# Mutating a minibinder against an Acidilobales regulator

The target was a putative transcriptional regulator from Acidilobales.

Target sequence: MSREGKISKAMARLIKNVTVHTLWIYVLAILARGSTYPYQVKKKIKDTFHFNPPTVTLYTVMYRLEKEGLIRKTENGSYEITEDGKIALKNASDTLKQLSETLDHI

Starting binder sequence: MKLSKKERMRIAAEELLRYIERYGGDNPDDPLINDAKFAIEAYRDFINMEGEADEETVEELIEILESLLEKLKKRYN

Predicted complex (target, then binder):
């Protein structure tokens, strides 16, 4: 989402709200593609979704996701998505798609 | 004497840095060393926020740093 020229203050707030403030969605998306070490998750989010979350935010979001059972740590120290995490990711994706489609058809 | 949360975090981060300095050069591909380096980035990011982090984030960062330190002690001691 870090692509483009001049944007309004309202749009800047929206971007932050659907990227950094909903970081858990993008963590789940990266881990759905395969087990990943925390330091690689930050890079993959930047490369895939084009925003760069603060490191403290990423680490604490991953910690919360683990406590909630949406991801788990492997024996090697990487993280993997759980079945509950896959369900949450799908629900988040469906929710965002539905909102976007509704906005298009007003 | 009870240590403040900031003091616990600083102590854990400093010890973590000592392990990275001592063992990181000889173990550049050790995932645990790389996790420790990333946790230190998180710590540095936190102290630059000047207290913007809420209490839950502080608690979580302390737990992360102390857990990684214990794992490094186990692996390299």
């Amino acid at each position: 989402m870090s692509r483009e020229g001049k944007i309004s203050k309202a749009m800047a707030r929206l971007i932050k709200n659907v990227t950094v403030h909903t970081l858990w969605i993008y963590v789940l998306a990266i881990l759905a593609r395969g087990s990943t070490y925390p330091y690689q998750v930050k890079k993959k989010i930047k490369d895939t979704f084009h925003f760069n979350p603060p490191t403290v935010t990423l680490y604490t979001v991953m910690y919360r996701l683990e406590k909630e059972g949406l991801i788990r740590k492997t024996e090697n120290g990487s993280y993997e998505i759980t079945e509950d995490g896959k369900i949450a990711l799908k629900n988040a994706s469906d929710t965002l798609k539905q909102l976007s489609e509704t906005l298009d058809h007003i | 004497m009870k240590l403040s949360k900031k003091e616990r975090m600083r102590i854990a981060a400093e010890e973590l840095l000592r392990y990275i300095e001592r063992y990181g050069g000889d173990n550049p591909d050790d995932p645990l060393i790389n996790d420790a380096k990333f946790a230190i980035e998180a710590y540095r990011d936190f102290i630059n926020m000047e207290g913007e982090a809420d209490e839950e984030t502080v608690e979580e960062l302390i737990e992360i740093l102390e857990s990684l330190l214990e794992k490094l002690k186990k692996r390299y001691n």

All structures and binding effects described here were predicted by computation, and none was measured.

## 1. E41Q and E63L

The mutant carrying E41Q and E63L was predicted to bind more weakly than the starting design. Binder E41, in helix 2, had rested against target T55. Binder E63, in helix 3, had packed and hydrogen-bonded with target Y63 and formed a salt bridge with target K67, polar bonds that leucine cannot make. The mutant could not be placed reliably on the target, and neither mutation could be singled out. The starting sequence remained the working design.

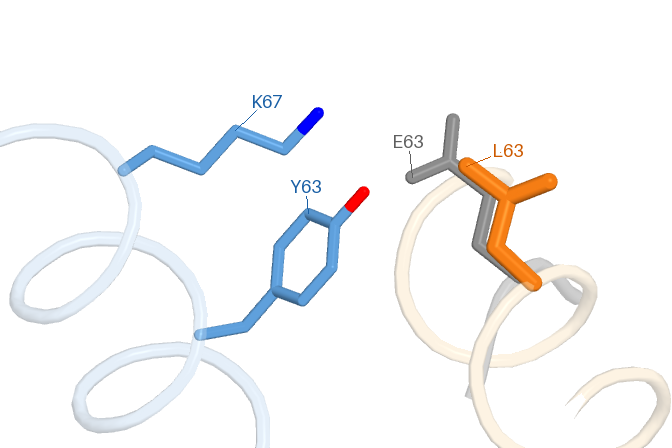
E63L laid onto the earlier design's pose, with the old side chain gray, the new one orange and target Y63 and K67 blue. These views use one predicted model apiece and draw its polar contacts as dashes; the description keeps to bonds found in a majority of the models.

## 2. E60I

E60I was predicted to improve binding. The helix 3 glutamate had lain against target T60, Y63 and R64, pairing with the arginine's charge. Isoleucine kept only T60 and Y63, and the salt bridge from binder E63 to target K67 also disappeared. A nonpolar side chain probably suited the threonine methyl and tyrosine ring well enough to outweigh these losses. This mutant became the working design.

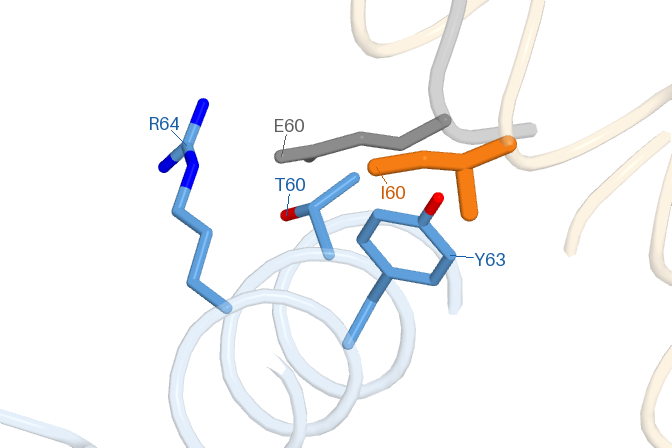
E60I with target T60, Y63 and R64.

## 3. A42G and D54S

With A42G and D54S, the binder was predicted to bind more tightly. Binder A42, in helix 2, had pressed against target T55, V56 and Y59, whereas glycine only grazed T55 and V56. Nearby, binder A39 exchanged its packing against target Y59 for a hydrogen bond from its own backbone to that residue. Removing the methyl group may have made room for this arrangement. In the binder's loop, D54S removed a faint contact with target R64. Both mutations were carried forward, although this mutant did not separate their effects.

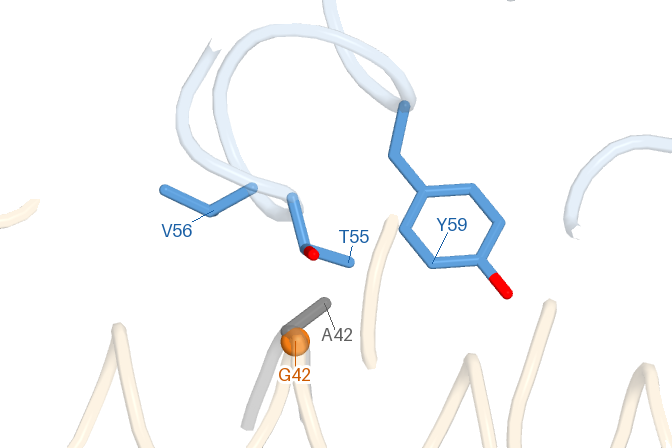
A42G with target T55, V56 and Y59.

## 4. D35E

D35E made the design more likely to bind, by the model. In the working design, this helix 2 aspartate had contacted target P38 and Y39 and hydrogen-bonded to the Y39 backbone. Glutamate preserved those interactions and also reached target Y37, while binder T57 settled against target T60. The extra methylene apparently let the side chain cover more surface without giving up its hydrogen bond. D35E joined the working design.

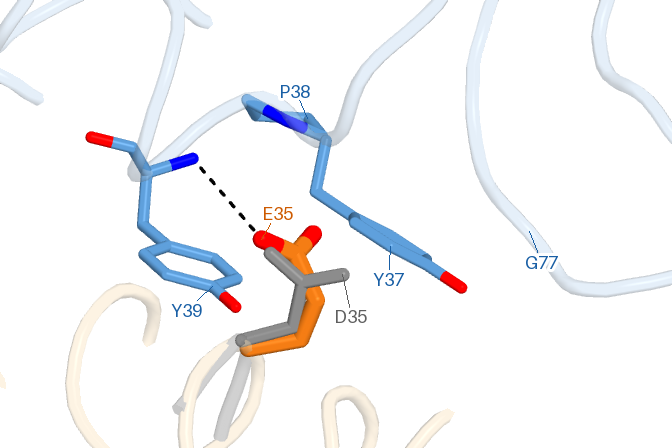
D35E with target Y37, P38, Y39 and G77.

## 5. R8Q and S67D

Together, R8Q and S67D were predicted to impair binding. Binder position 8, in helix 1, had no lasting target contact with either residue. In helix 3, binder D67 formed a salt bridge with target K73 where serine had made no stable contact. That gain did not explain the outcome, and both mutations were dropped.

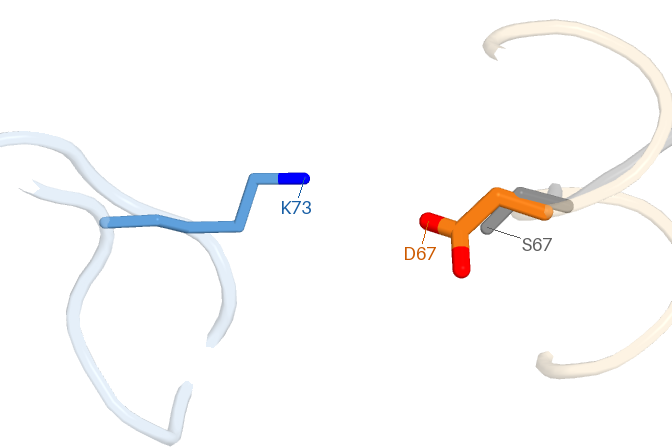
S67D with target K73.

## 6. E52Q

E52Q left predicted binding about the same. Neither glutamate nor glutamine at this loop position engaged the target steadily, so the charge seemed to matter little. The working design stayed as it was.

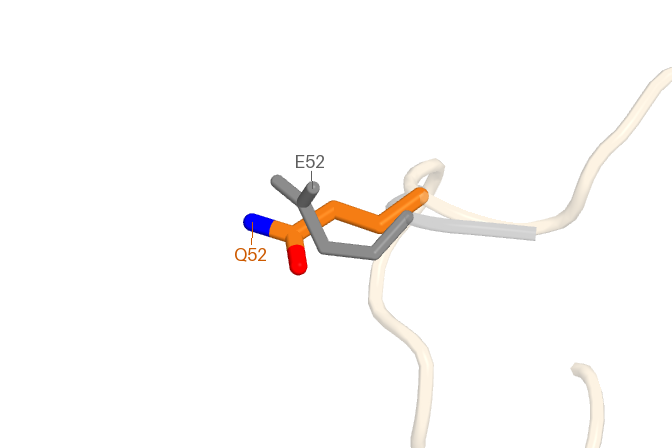
E52Q, with no target residue close enough to draw.

## 7. D45F and I60W

The mutant with D45F and I60W was predicted to bind far more weakly. Binder D45, in helix 2, had hydrogen-bonded to the backbone of target T55 and V56 and leaned on V56, while binder I60 had covered target T60 and Y63. Phenylalanine cannot supply those hydrogen bonds, and tryptophan may have been too bulky. The model found no dependable bound arrangement, so either mutation or both could have been responsible. Neither was kept.

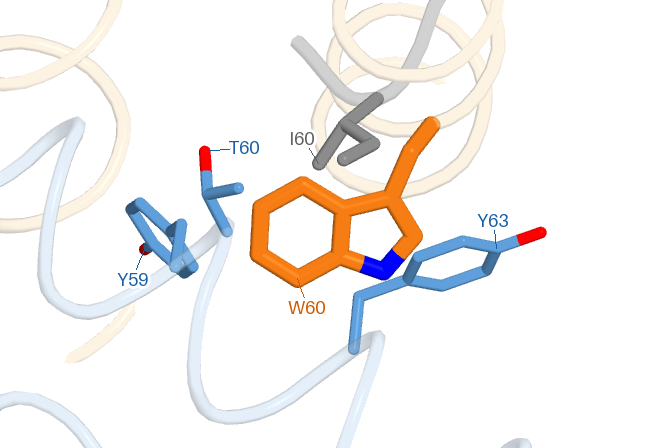
I60W with target Y59, T60 and Y63.

## 8. E35I

By the model, E35I made the design much less likely to bind. Isoleucine still touched target Y37, P38 and Y39 and added G77, but it lost the hydrogen bond to the Y39 backbone. The bond from binder A39 to target Y59 also vanished. Binder E63 regained its packing and hydrogen bond with target Y63, which apparently could not compensate. Glutamate was retained.

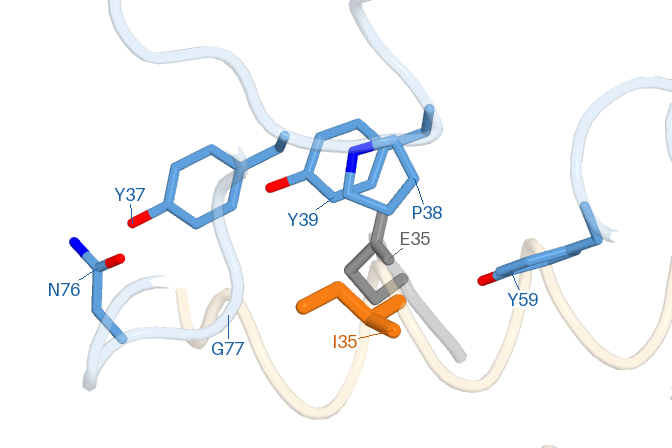
E35I with target Y37, P38, Y39, Y59, N76 and G77.

## 9. E52Q and E63D

Combining E52Q with E63D made no appreciable difference to predicted binding. Binder position 52 again had no stable partner. Binder E63 only brushed target Y63 in the working design, so little seemed to be lost when the shorter aspartate gave up that contact. Neither mutation was adopted.

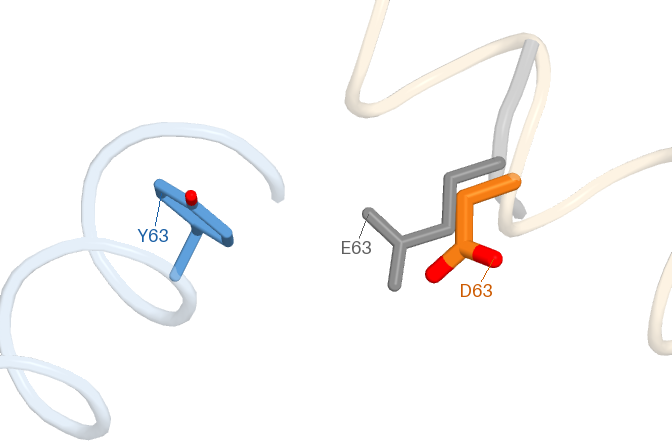
E63D with target Y63.

## 10. E70A

The E70A mutant was predicted to bind about as tightly as the working design. This helix 3 position made no persistent target contact before or after, which probably explained its tolerance of a smaller side chain. The mutation was set aside.

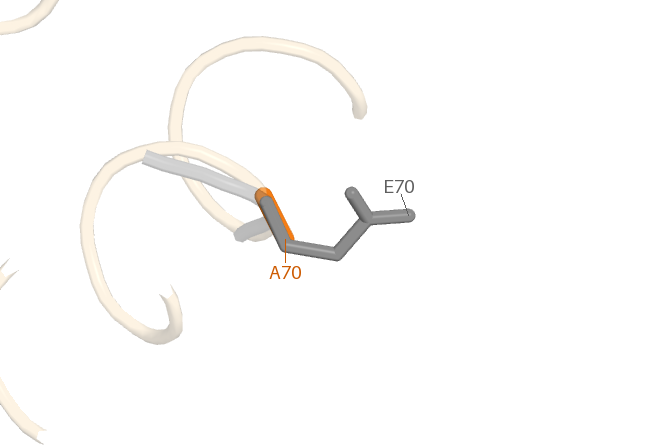
E70A, with no target residue near enough to show.

## 11. E14Q

Predicted binding was essentially unchanged by E14Q. Neither the acid nor the amide at this helix 1 position held a contact with the target, and the working design kept its glutamate.

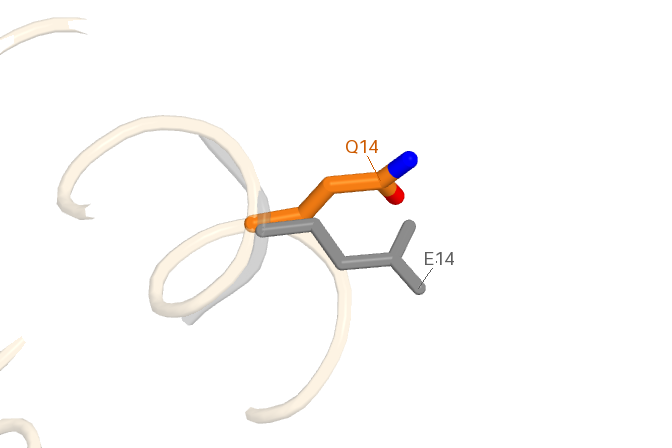
E14Q, with no target residue within drawing range.

## 12. N34Q and E35D

N34Q with E35D was predicted to impair binding severely. In helix 2, binder Q34 lay against target Y39 as asparagine had. Binder D35, however, lost the hydrogen bond to the Y39 backbone and only skimmed target Y37, P38, Y39, Y59 and G77. Aspartate had held that bond earlier alongside binder N34, so N34Q may have compounded the cost of shortening its neighbour. Both mutations were discarded.

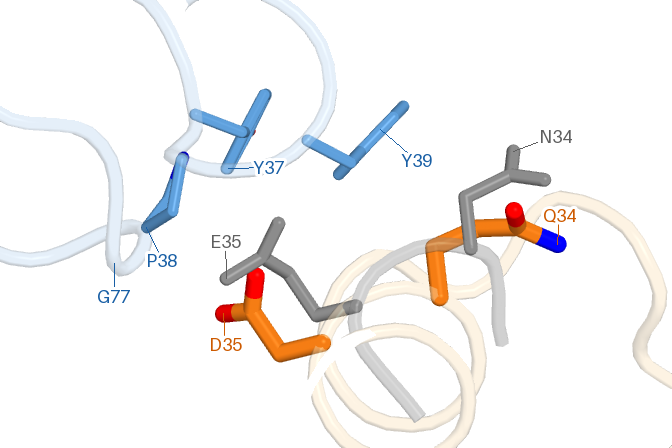
E35D and N34Q with target Y37, P38, Y39 and G77.

## 13. G42A

The reversion G42A was predicted to bind more weakly. Alanine recovered its packing against target T55, V56 and Y59, but the backbone of binder A39 lost its hydrogen bond to Y59. This mirrored mutant 3 with position 42 now isolated, and suggested that leaving room for the bond was worth more than the methyl group's contacts. Glycine stayed.

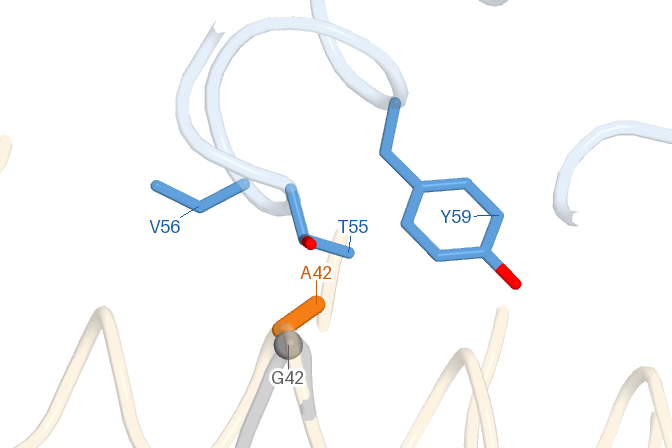
G42A with target T55, V56 and Y59.

## 14. I60H

The I60H mutant was less likely to bind, by the model. Histidine kept target Y63 but contacted target Y59 in place of T60. Binder T57 switched from packing against target T60 to hydrogen-bonding with it, and binder E56 gained contact with target Y63 and a salt bridge to target K67. As with glutamate at binder position 60, polar interactions seemed a poor substitute for isoleucine's nonpolar fit. The working design kept I60.

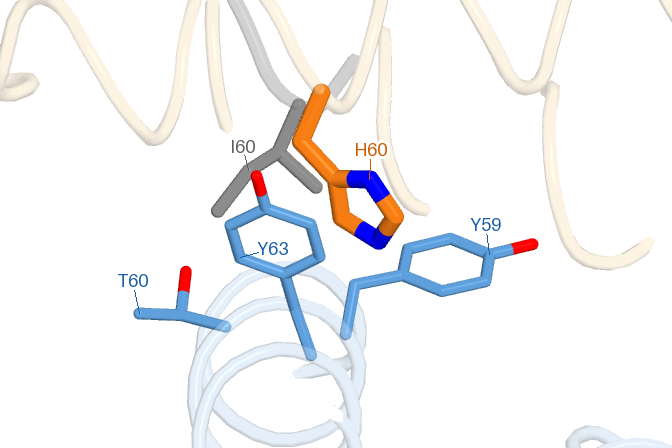
I60H with target Y59, T60 and Y63.

## 15. L61V

L61V was predicted to impair binding. From helix 3, leucine had reached target V56 and Y59, whereas valine made only glancing contact with V56. The shorter side chain probably left this hydrophobic patch underfilled, and leucine was retained.

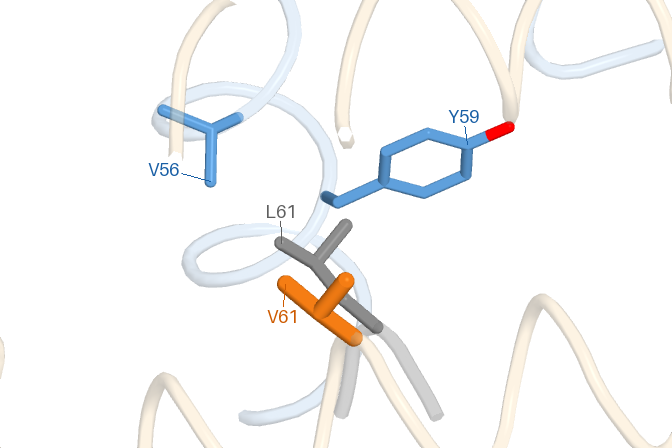
L61V with target V56 and Y59.

## 16. N34I and G42A

With N34I and G42A, the binder was predicted to bind much more weakly. Binder I34 still met target Y39, and binder A42 again pressed on target T55, V56 and Y59. Binder E35, though unchanged, lost its contacts with target Y37 and P38 and its bond to the Y39 backbone. The penalty exceeded that of G42A alone, suggesting that N34I added to it, perhaps by displacing E35. Neither mutation was carried forward.

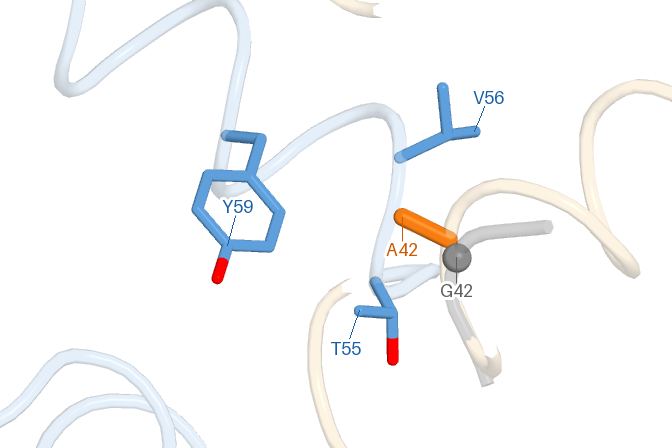
G42A in the double mutant, with target T55, V56 and Y59.

## 17. A39G and A53L

The mutant carrying A39G and A53L was about as likely to bind as the working design, by the model. Binder G39 kept the hydrogen bond to target Y59, consistent with a bond made through the backbone. In the loop, binder L53 gained contact with target V56, but binder L61 lost its own contact there. Binder T57 also traded packing for a hydrogen bond with target T60. These changes may have cancelled, and the working design was left unaltered.

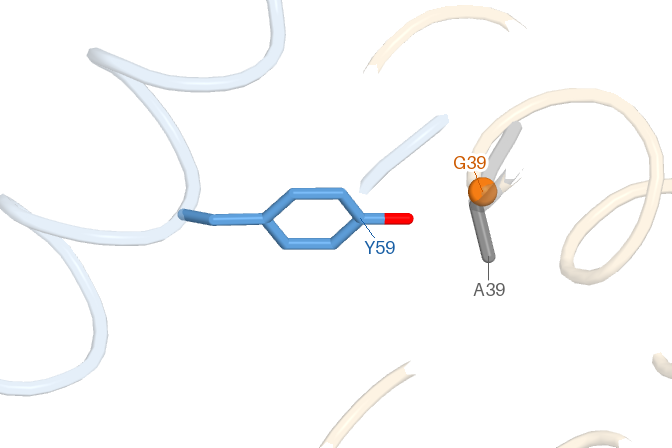
A39G with target Y59.

## 18. E35V

E35V was predicted to impair binding greatly. Valine contacted target P38 and Y39 but lost Y37 and the hydrogen bond to the Y39 backbone. Its own backbone bonded to target Y59, while that of binder A39 no longer did. As with isoleucine, a branched nonpolar side chain seemed unable to replace the carboxylate, and the mutation was not kept.

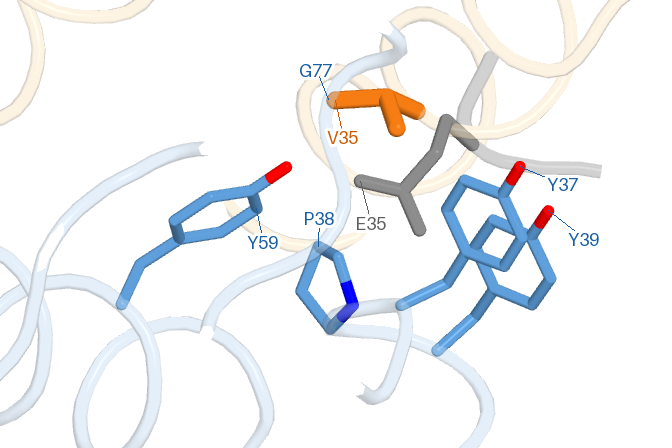
E35V with target Y37, P38, Y39, Y59 and G77.

## The final design and what the target favored

The best design overall carried D35E, A42G, D54S and E60I. It was predicted to bind far more tightly than the starting design, with a confidently modelled interface.

Final binder sequence: MKLSKKERMRIAAEELLRYIERYGGDNPDDPLINEAKFAIEGYRDFINMEGEASEETVEILIEILESLLEKLKKRYN

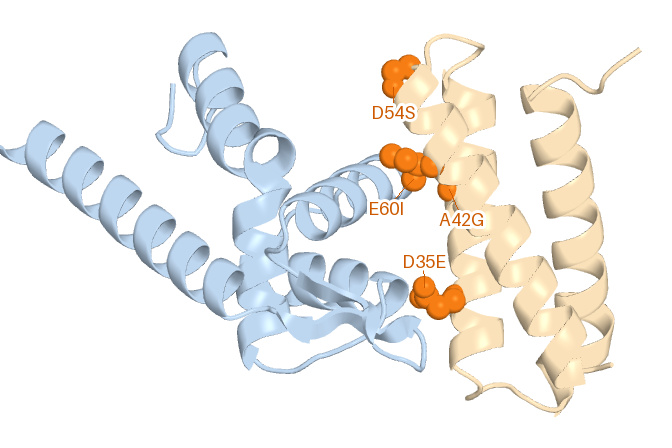
The whole final complex, with the target pale blue, the binder pale orange and the side chains that differ from the start as orange spheres.

Binder helices 2 and 3 carried the interface. In helix 2, the predictions favored glutamate at position 35, long enough to lie along target Y37, P38 and Y39 while bonding to the Y39 backbone. They favored glycine at binder position 42, apparently to let the backbone of binder residue 39 bond to target Y59. Binder F38, never mutated, spread its ring across target P38, Y39, K42, T55, L58 and Y59, and binder P31 met target Y37. Binder N34 rested on target Y39, binder E41 hydrogen-bonded to target T55, and binder D45 bonded to the backbone of target T55 and V56. These three polar residues appeared worth keeping, although each was changed only in double mutants.

In helix 3, the predictions favored aliphatic side chains: isoleucine at position 60 against target T60 and Y63, and leucine at 61 against target V56 and Y59. Binder T57 and I64 extended this packing, and binder E56 paired with target R64. Removing the charge at binder positions 14, 52 or 70 made little difference.

The choices to avoid, according to the predictions, were a shorter acid or a branched nonpolar residue at binder position 35, even a methyl group at 42, glutamate or histidine at 60, valine at 61, and large aromatic residues at 45 and 60 together.